Side-chain swaps in a nanobody modelled against a RelE/ParE family toxin

A phenylalanine lay on a strand near the N terminus of the target, a type II toxin-antitoxin system RelE/ParE family toxin from Bacteroidota, close to helices that mixed charged and hydrophobic residues. The binder was a 122-residue nanobody. All structures and outcomes described here were computed, and none was measured.

Target sequence: MKVSFERIFEKDAKKLPTEIQQKLKNLISTVQWADSLSKINASKMEAAKNAYRIRIGHYRVGFYLIKDEIIFSRVLNRKEMYRYFPKK

Starting nanobody: QVQLQESGGGLVQAGGSLRLSCAASGNLDDFIAAGWYRQAPGKEREFVASILWNGNTNYADSVKGRFTISRDNAKNTVYLQMNSLKPEDTAVYYCAVSRGFHLRRVSEADYWGQGTQVTVSS

A model of the two together, with the target as the first chain:
């Protein structure tokens, strides 16, 4: 699947511990090679259409799926992800 | 901290080819993006090409189809293969890296090389 990144995702990612950054790189590569969301452990979020999240330890990766493109939006701890993702 | 050293520049006739190399002294895997920029005399530095750690590439319209960016993490090196060179490709070429997921604007680069001269004669 095609992947892209919002600039706020870049800011979030720069704050992560190095170990988590490496896990994030691996996750993004796995998503890119996936044929569909059913092949990855993404949970759909009820608050908005097209919004999903994936768990990395205590962190969550939030993304949108729009027209076969995955747009990575946020990577935050669980409490902050609930508060700030998806966008209103 | 990383140091970047470009090589492979020189004088070439129009229609010719050159391959630029950018050797990193630090671990290139620490950076999300690597890229090439160029600056002609009297002009601002401009984007040429970028590559993410996952292989995603982006090119300036003026070089699409003629230039190819690649990276070799085992050699800690980024390459720019330049084919079908034109006199307007004459510039100092700079290597850059970023910890961010975007590398297109000059302000998005975290570290720069010192540059290598490419001169394309007609």
């Amino acid at each position: 699947m095609k992947v892209s990144f919002e600039r706020i995702f870049e800011k979030d990612a720069k704050k992560l511990p190095t170990e988590i950054q490496q896990k994030l790189k691996n996750l993004i590569s796995t998503v890119q090679w996936a044929d569909s969301l059913s092949k990855i452990n993404a949970s759909k979020m009820e608050a908005a259409k097209n919004a999903y999240r994936i768990r990395i330890g205590h962190y969550r990766v939030g993304f949108y799926l729009i027209k076969d493109e995955i747009i990575f939006s946020r990577v935050l701890n669980r409490k902050e992800m609930y508060r700030y993702f998806p966008k209103k | 901290q990383v140091q970047l050293q470009e090589s492979g520049g020189g004088l070439v006739q129009a229609g010719g080819s050159l391959r630029l190399s950018c050797a990193a002294s630090g671990n290139l895997d620490d950076f999300i993006a690597a890229g090439w920029y160029r600056q002609a005399p009297g002009k601002e530095r401009e984007f040429v090409a970028s590559i993410l750690w996952n292989g995603n590439t982006n090119y300036a319209d003026s070089v699409k189809g003629r230039f190819t960016i690649s990276r070799d993490n085992a050699k800690n090196t980024v390459y720019l293969q330049m084919n079908s060179l034109k006199p307007e490709d004459t510039a100092v070429y700079y290597c850059a890296v970023s910890r961010g997921f975007h590398l297109r604007r000059v302000s998005e680069a975290d570290y720069w090389g010192q540059g290598t001269q490419v001169t394309v004669s007609s």

Residues were numbered sequentially along each chain, without an antibody numbering scheme. All swaps were in the nanobody's binding loops (CDR1 to CDR3), and each mutant was made from and compared with the best design so far, termed the reference. The starting nanobody could not be placed reliably on the target, so none of its residues had assignable contacts.

F101L/E108Y replaced an aromatic ring and an acid in CDR3. The predicted interface was plausibly less stable than that of the reference. The mutant also lacked a reliable pose, so no contact explained the decline.

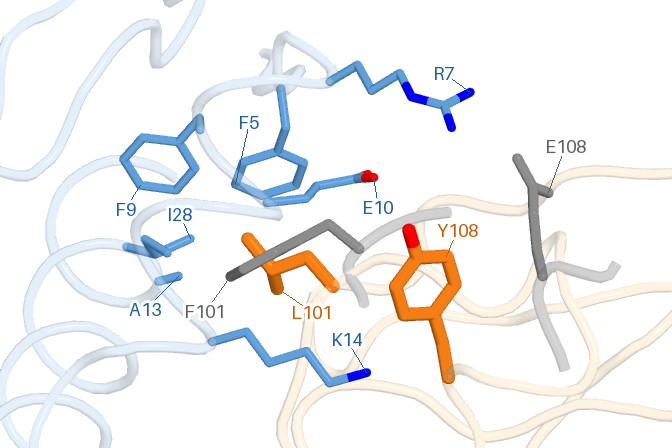
F101L/E108Y with target F5, R7, F9 and E10, showing old side chains in gray, new ones in orange and target residues in blue. Here and below, any dashes link polar atoms that lie close in one sampled model; the text follows the consensus of the predictions, so the two can differ.

F31V/L52I put β-branched side chains into CDR1 and CDR2. Of the two designs, the reference was the better predicted binder. Branching near the backbone restricts a loop's shape, but without a settled pose its role was unknown.

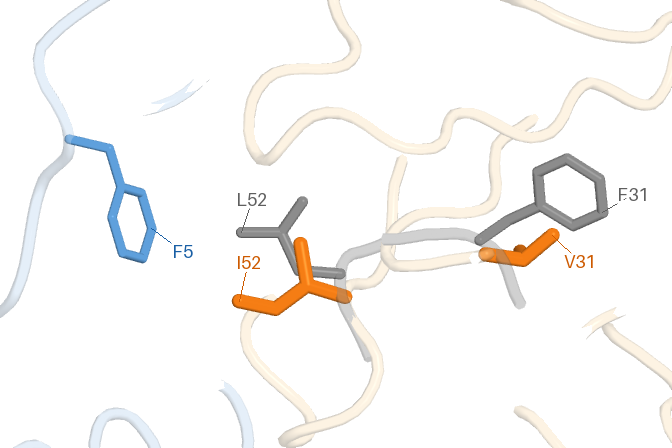
F31V/L52I with target F5.

L52V/E108W shortened a CDR2 leucine and exchanged the CDR3 acid for a large ring. The pair was a predicted loser for binding. The added aromatic surface found no dependable place on the target.

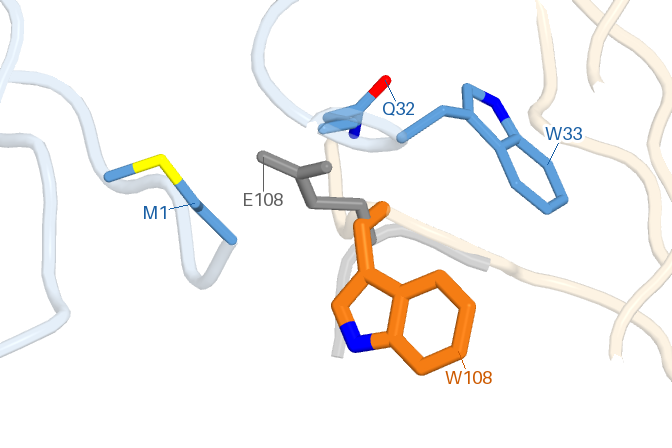
E108W in the superposed designs, with target M1, Q32 and W33.

I32R/H102Y introduced a positive charge in CDR1 and a larger ring in CDR3. Binding was expected to fall. The pose remained uncertain, although an extra cation may have been a poor match for this lysine-rich target.

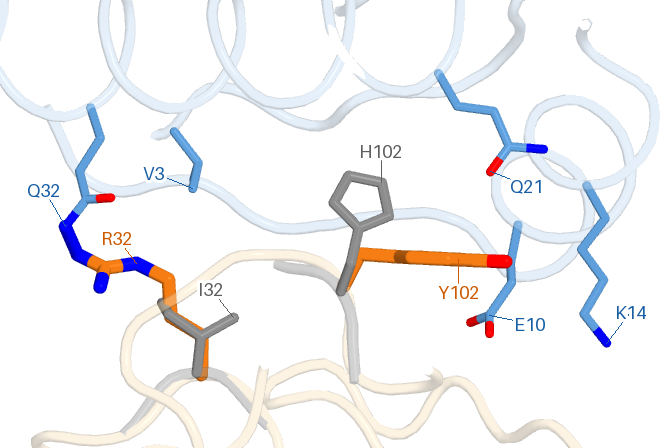
I32R/H102Y in the superposed designs, with target V3, E10, K14, Q21 and Q32.

I32S/N54W made a hydrophobic CDR1 residue small and polar, and a polar CDR2 residue bulky. The predicted advantage went to the reference. No contacts could be assigned, though both losing swaps at position 32 had removed a hydrophobic side chain, which might have mattered.

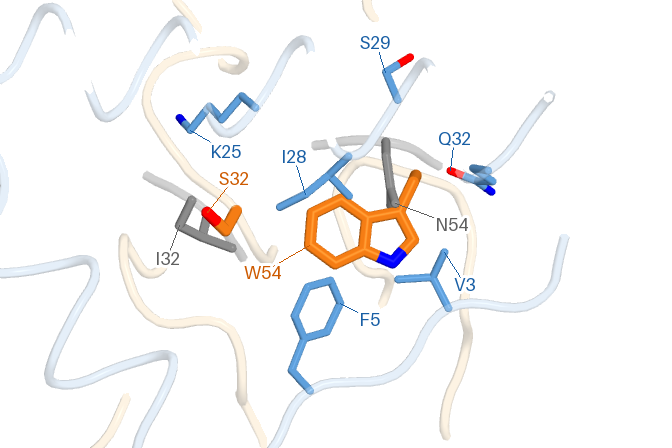
I32S/N54W with target V3, F5, K25, I28, S29 and Q32.

F31Q/E108A exchanged the CDR1 ring for an amide and trimmed the CDR3 acid to a methyl group. The modelled interface was plausibly less stable, and its geometry stayed unresolved. Each mutant lacking E108 had now fared worse, hinting at a use for the acid, but each had carried a second swap.

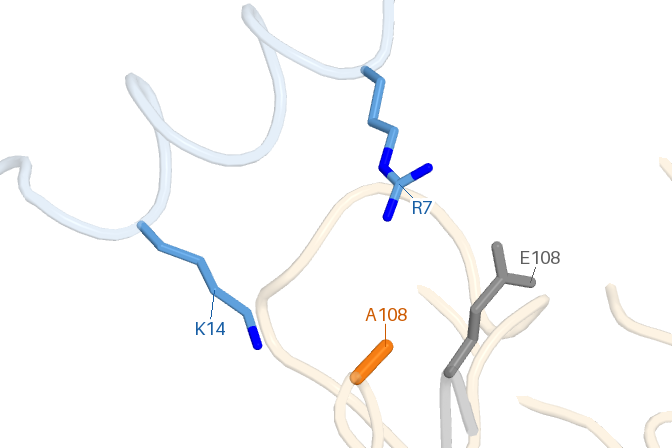
E108A with target R7 and K14.

D30L/L52K removed an acid from CDR1 and added a base to CDR2. Between mutant and reference, the prediction favored the reference. No trustworthy pose emerged; the shift toward positive charge was one possible liability against a basic target.

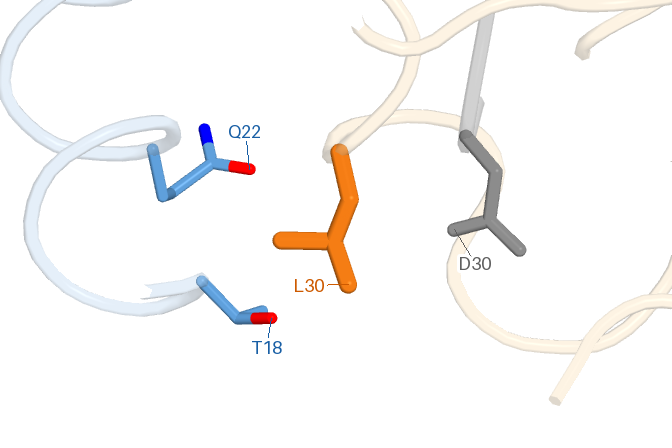
D30L with target T18 and Q22.

R99Q/H102K took a positive charge from one CDR3 position and put one at another. This counted as a loss for predicted binding. The mutant could not be placed with confidence, leaving the cause open.

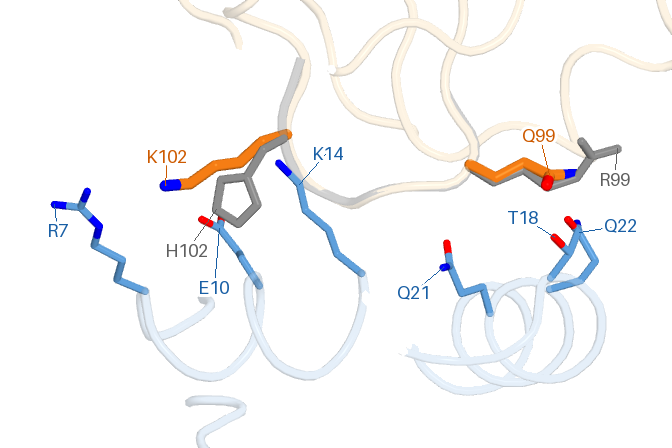
R99Q/H102K in the superposed designs, with target R7, E10, K14 and Q22.

N54G/F101M removed a CDR2 amide and replaced a CDR3 ring with a flexible chain. The model expected weaker binding. Added flexibility can raise the cost of ordering a loop, but there was no dependable structure to support that explanation.

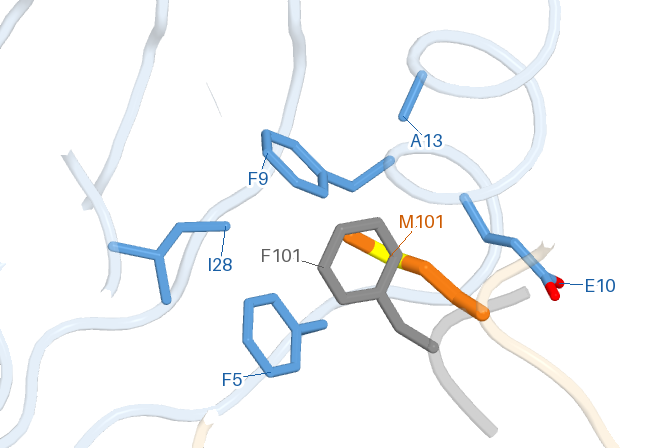
F101M with target F5, F9, E10, A13 and I28.

F31N/G100S placed small polar side chains in CDR1 and CDR3. Predicted binding was roughly tied, and the starting design remained the reference. With neither design placed reliably, the tie said little about what these positions would tolerate in a formed interface.

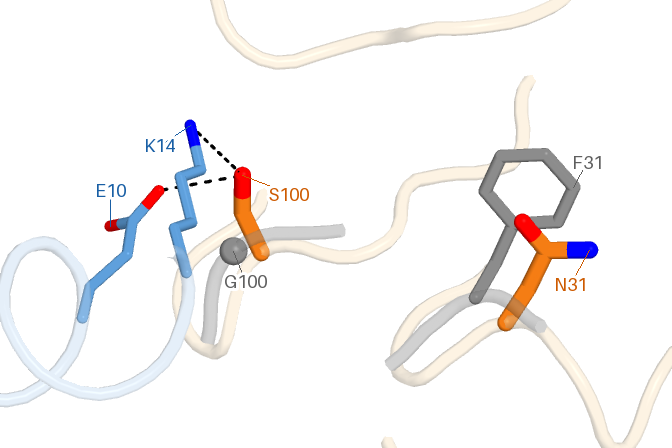
F31N/G100S with target E10 and K14.

R99Q/F101V removed a charge and a ring from CDR3. The interface was computed to be plausibly less stable, again with no defined contacts. Leucine, methionine and valine at position 101 had all appeared in losing pairs, consistent with a preference for a ring.

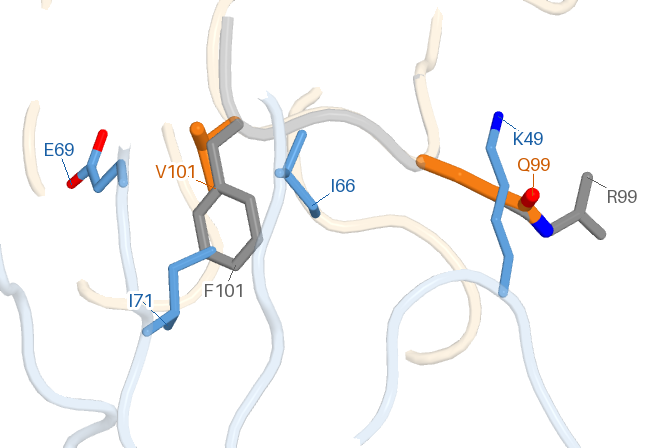
R99Q/F101V in the superposed designs, with target K49, I66, E69 and I71.

G100D/E108P put an acid in place of a CDR3 glycine and a proline in place of the loop's glutamate. The better predicted binder was the reference. Both swaps narrowed the available backbone conformations, but the uncertain pose prevented a firmer account.

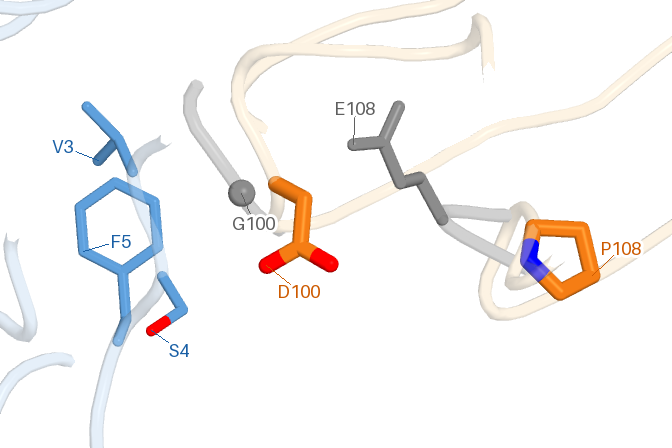
G100D/E108P in the superposed designs, with target V3, S4 and F5.

F31W/F101Y enlarged a ring in CDR1 and added a hydroxyl to one in CDR3. The pair was a predicted winner by a large margin and became the reference. A defined pose appeared, in which Y101 lay against target F5, F9, E10 and I28, with its backbone hydrogen-bonded to E10. W31 only grazed target K25. The tyrosine ring plausibly suited this largely hydrophobic patch, but phenylalanine could have made similar contacts, and neither swap was tested alone.

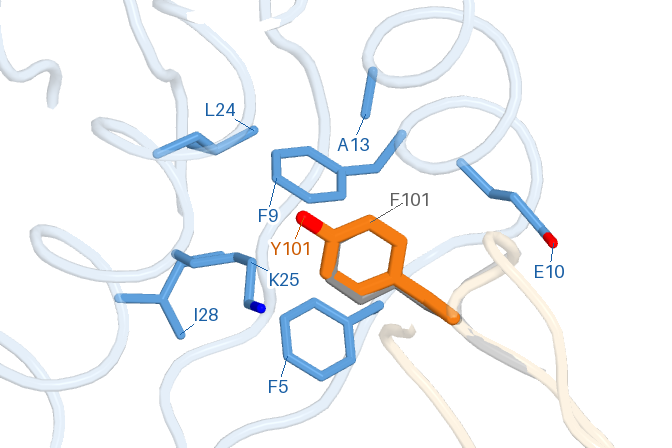
F101Y with target F5, F9, E10 and I28.

W53V/G100A altered CDR2 and CDR3. W53 had rested against target F5, K25 and I28 and hydrogen-bonded to S29, while G100 had brushed target E10 and K14. Binding was expected to fall sharply. The defined pose was lost, probably because valine offered neither the broad face nor the hydrogen-bond donor of tryptophan, although a methyl at position 100 could also have crowded the loop.

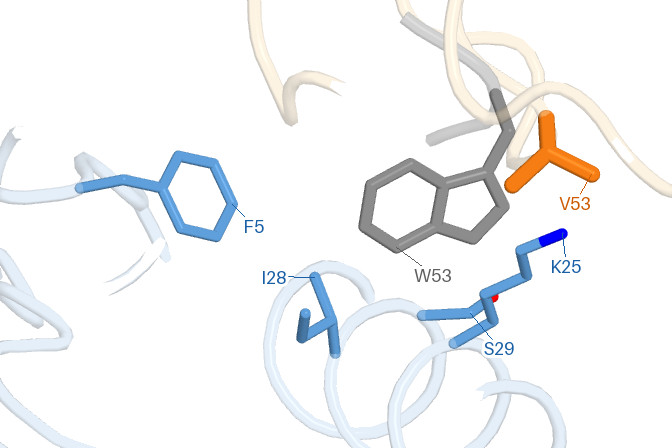
W53V with target F5, K25, I28 and S29.

N58D/H102F changed a CDR2 asparagine with no persistent target contact and a CDR3 histidine that had lain against target F5 and R7, hydrogen-bonding to E10 and to the backbone of F5. The predicted advantage went to the mutant, which became the reference. F102 contacted target F5, E6, R7 and E10 and formed a hydrogen bond from its backbone to E10; D58 made no steady contact. Broader packing may have outweighed the loss of the bond to F5 and of a salt bridge between nanobody D29 and target K25, though the added negative charge could also have helped.

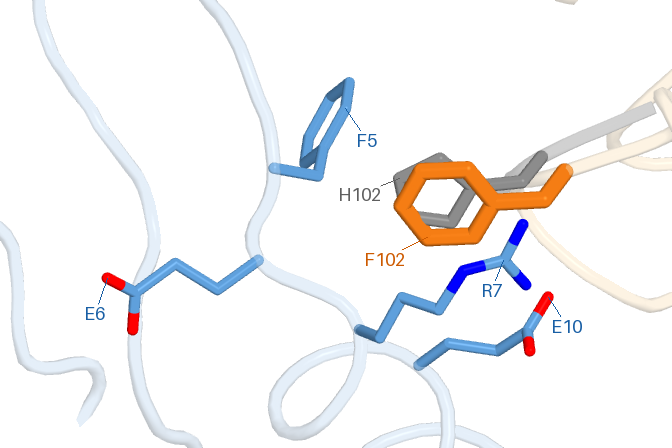
H102F with target F5, E6, R7 and E10.

N54S/F102L shortened the CDR2 residue that hydrogen-bonded to target Q32 and replaced the CDR3 ring lying along target F5, E6, R7 and E10. The predicted interface was plausibly far less stable. No reliable pose survived. Serine may have been too short to reach Q32, and leucine, though hydrophobic, lacked a flat face to cover the same stretch.

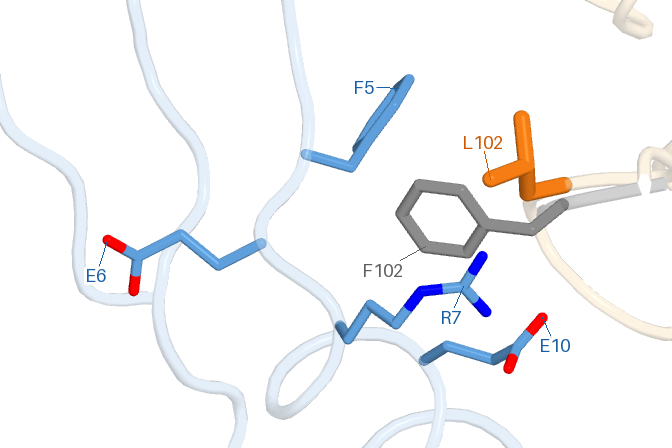
F102L in the superposed designs, with target F5, E6, R7 and E10.

L52P/R105I changed a CDR2 leucine that contacted target F5 and a CDR3 arginine that sat near the like charge of target R7. Of the two designs, the reference was by far the better predicted binder. The mutant could no longer be placed. Proline may have distorted CDR2 and its packing against F5, masking any benefit from removing the charge.

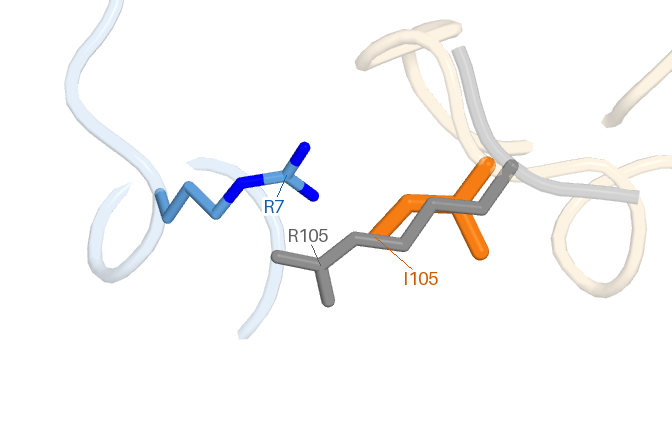
R105I in the superposed designs, with target R7.

A34V/R105K enlarged a CDR1 alanine with no steady target contact and replaced the CDR3 arginine near target R7. The pair was a winner for predicted binding and was carried forward as the reference. Neither new residue touched the target consistently, so contacts explained little. Lysine kept the charge but no longer sat close to R7, perhaps easing repulsion, and valine may have supported the loops from within.

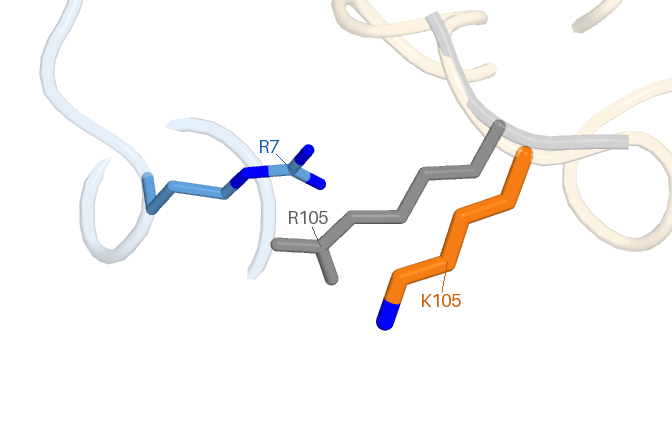
R105K with target R7.

R99Y/Y101H changed two CDR3 residues. R99 had made only glancing contact with target K14, whereas Y101 had nestled against target F5, F9, E10 and A13, its backbone hydrogen-bonded to E10. The model expected a large drop in binding. The pose became uncertain. The smaller, more polar histidine probably filled the hydrophobic patch poorly, although the bulky ring at position 99 may have contributed.

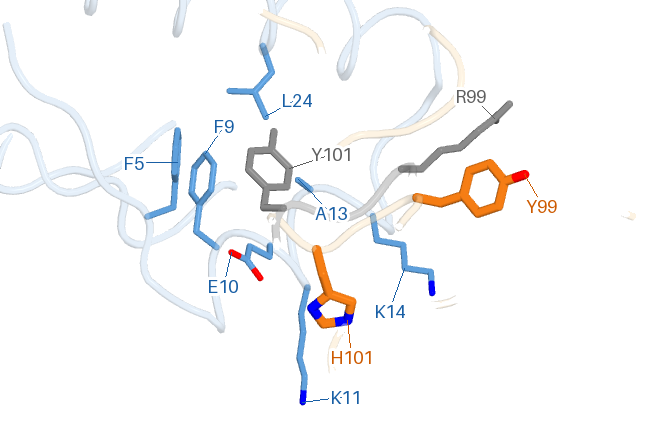
R99Y/Y101H with target F5, F9, E10, A13 and K14.

The best design overall carried F31W/A34V/N58D/F101Y/H102F/R105K. It had a confidently modelled interface and far better predicted binding than the start.

Final nanobody: QVQLQESGGGLVQAGGSLRLSCAASGNLDDWIAVGWYRQAPGKEREFVASILWNGNTDYADSVKGRFTISRDNAKNTVYLQMNSLKPEDTAVYYCAVSRGYFLRKVSEADYWGQGTQVTVSS

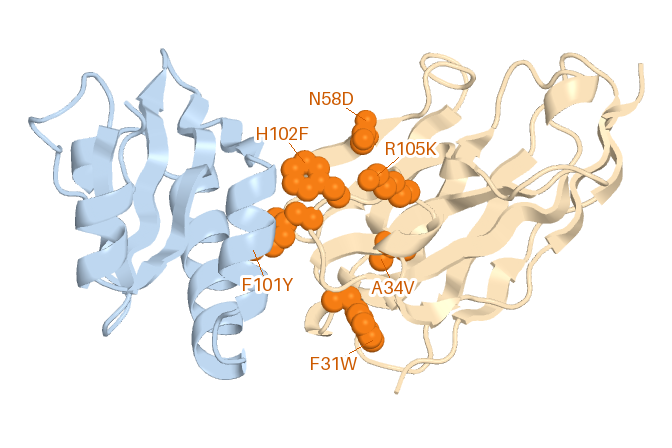
The final complex, with the target in pale blue, the nanobody in pale orange and side chains that differ from the start as orange spheres.

The predictions favored a binder that enclosed target F5 with hydrophobic and aromatic side chains, here L52, W53, Y101 and F102. Tryptophan at position 53 also covered target K25 and I28 and hydrogen-bonded to S29. Tyrosine at 101 reached target F9 and A13, phenylalanine at 102 lay along target E6 and R7, and both bonded to target E10 through their backbones. Around this core, the favored design used asparagines at 54 and 56 to hydrogen-bond to target Q32 and the backbone of V3, and an acid at 108 to form a salt bridge with target R7. In CDR1, I32 packed against target K25, which also hydrogen-bonded to the backbones of D29 and W31.

Because every swap was paired, preferences at single positions remained inferences. With that limit, the predictions argued against smaller or non-aromatic side chains at 53, 101 and 102, proline at 52, loss of the amide at 54 or the acid at 108, and a positive charge held close to target R7.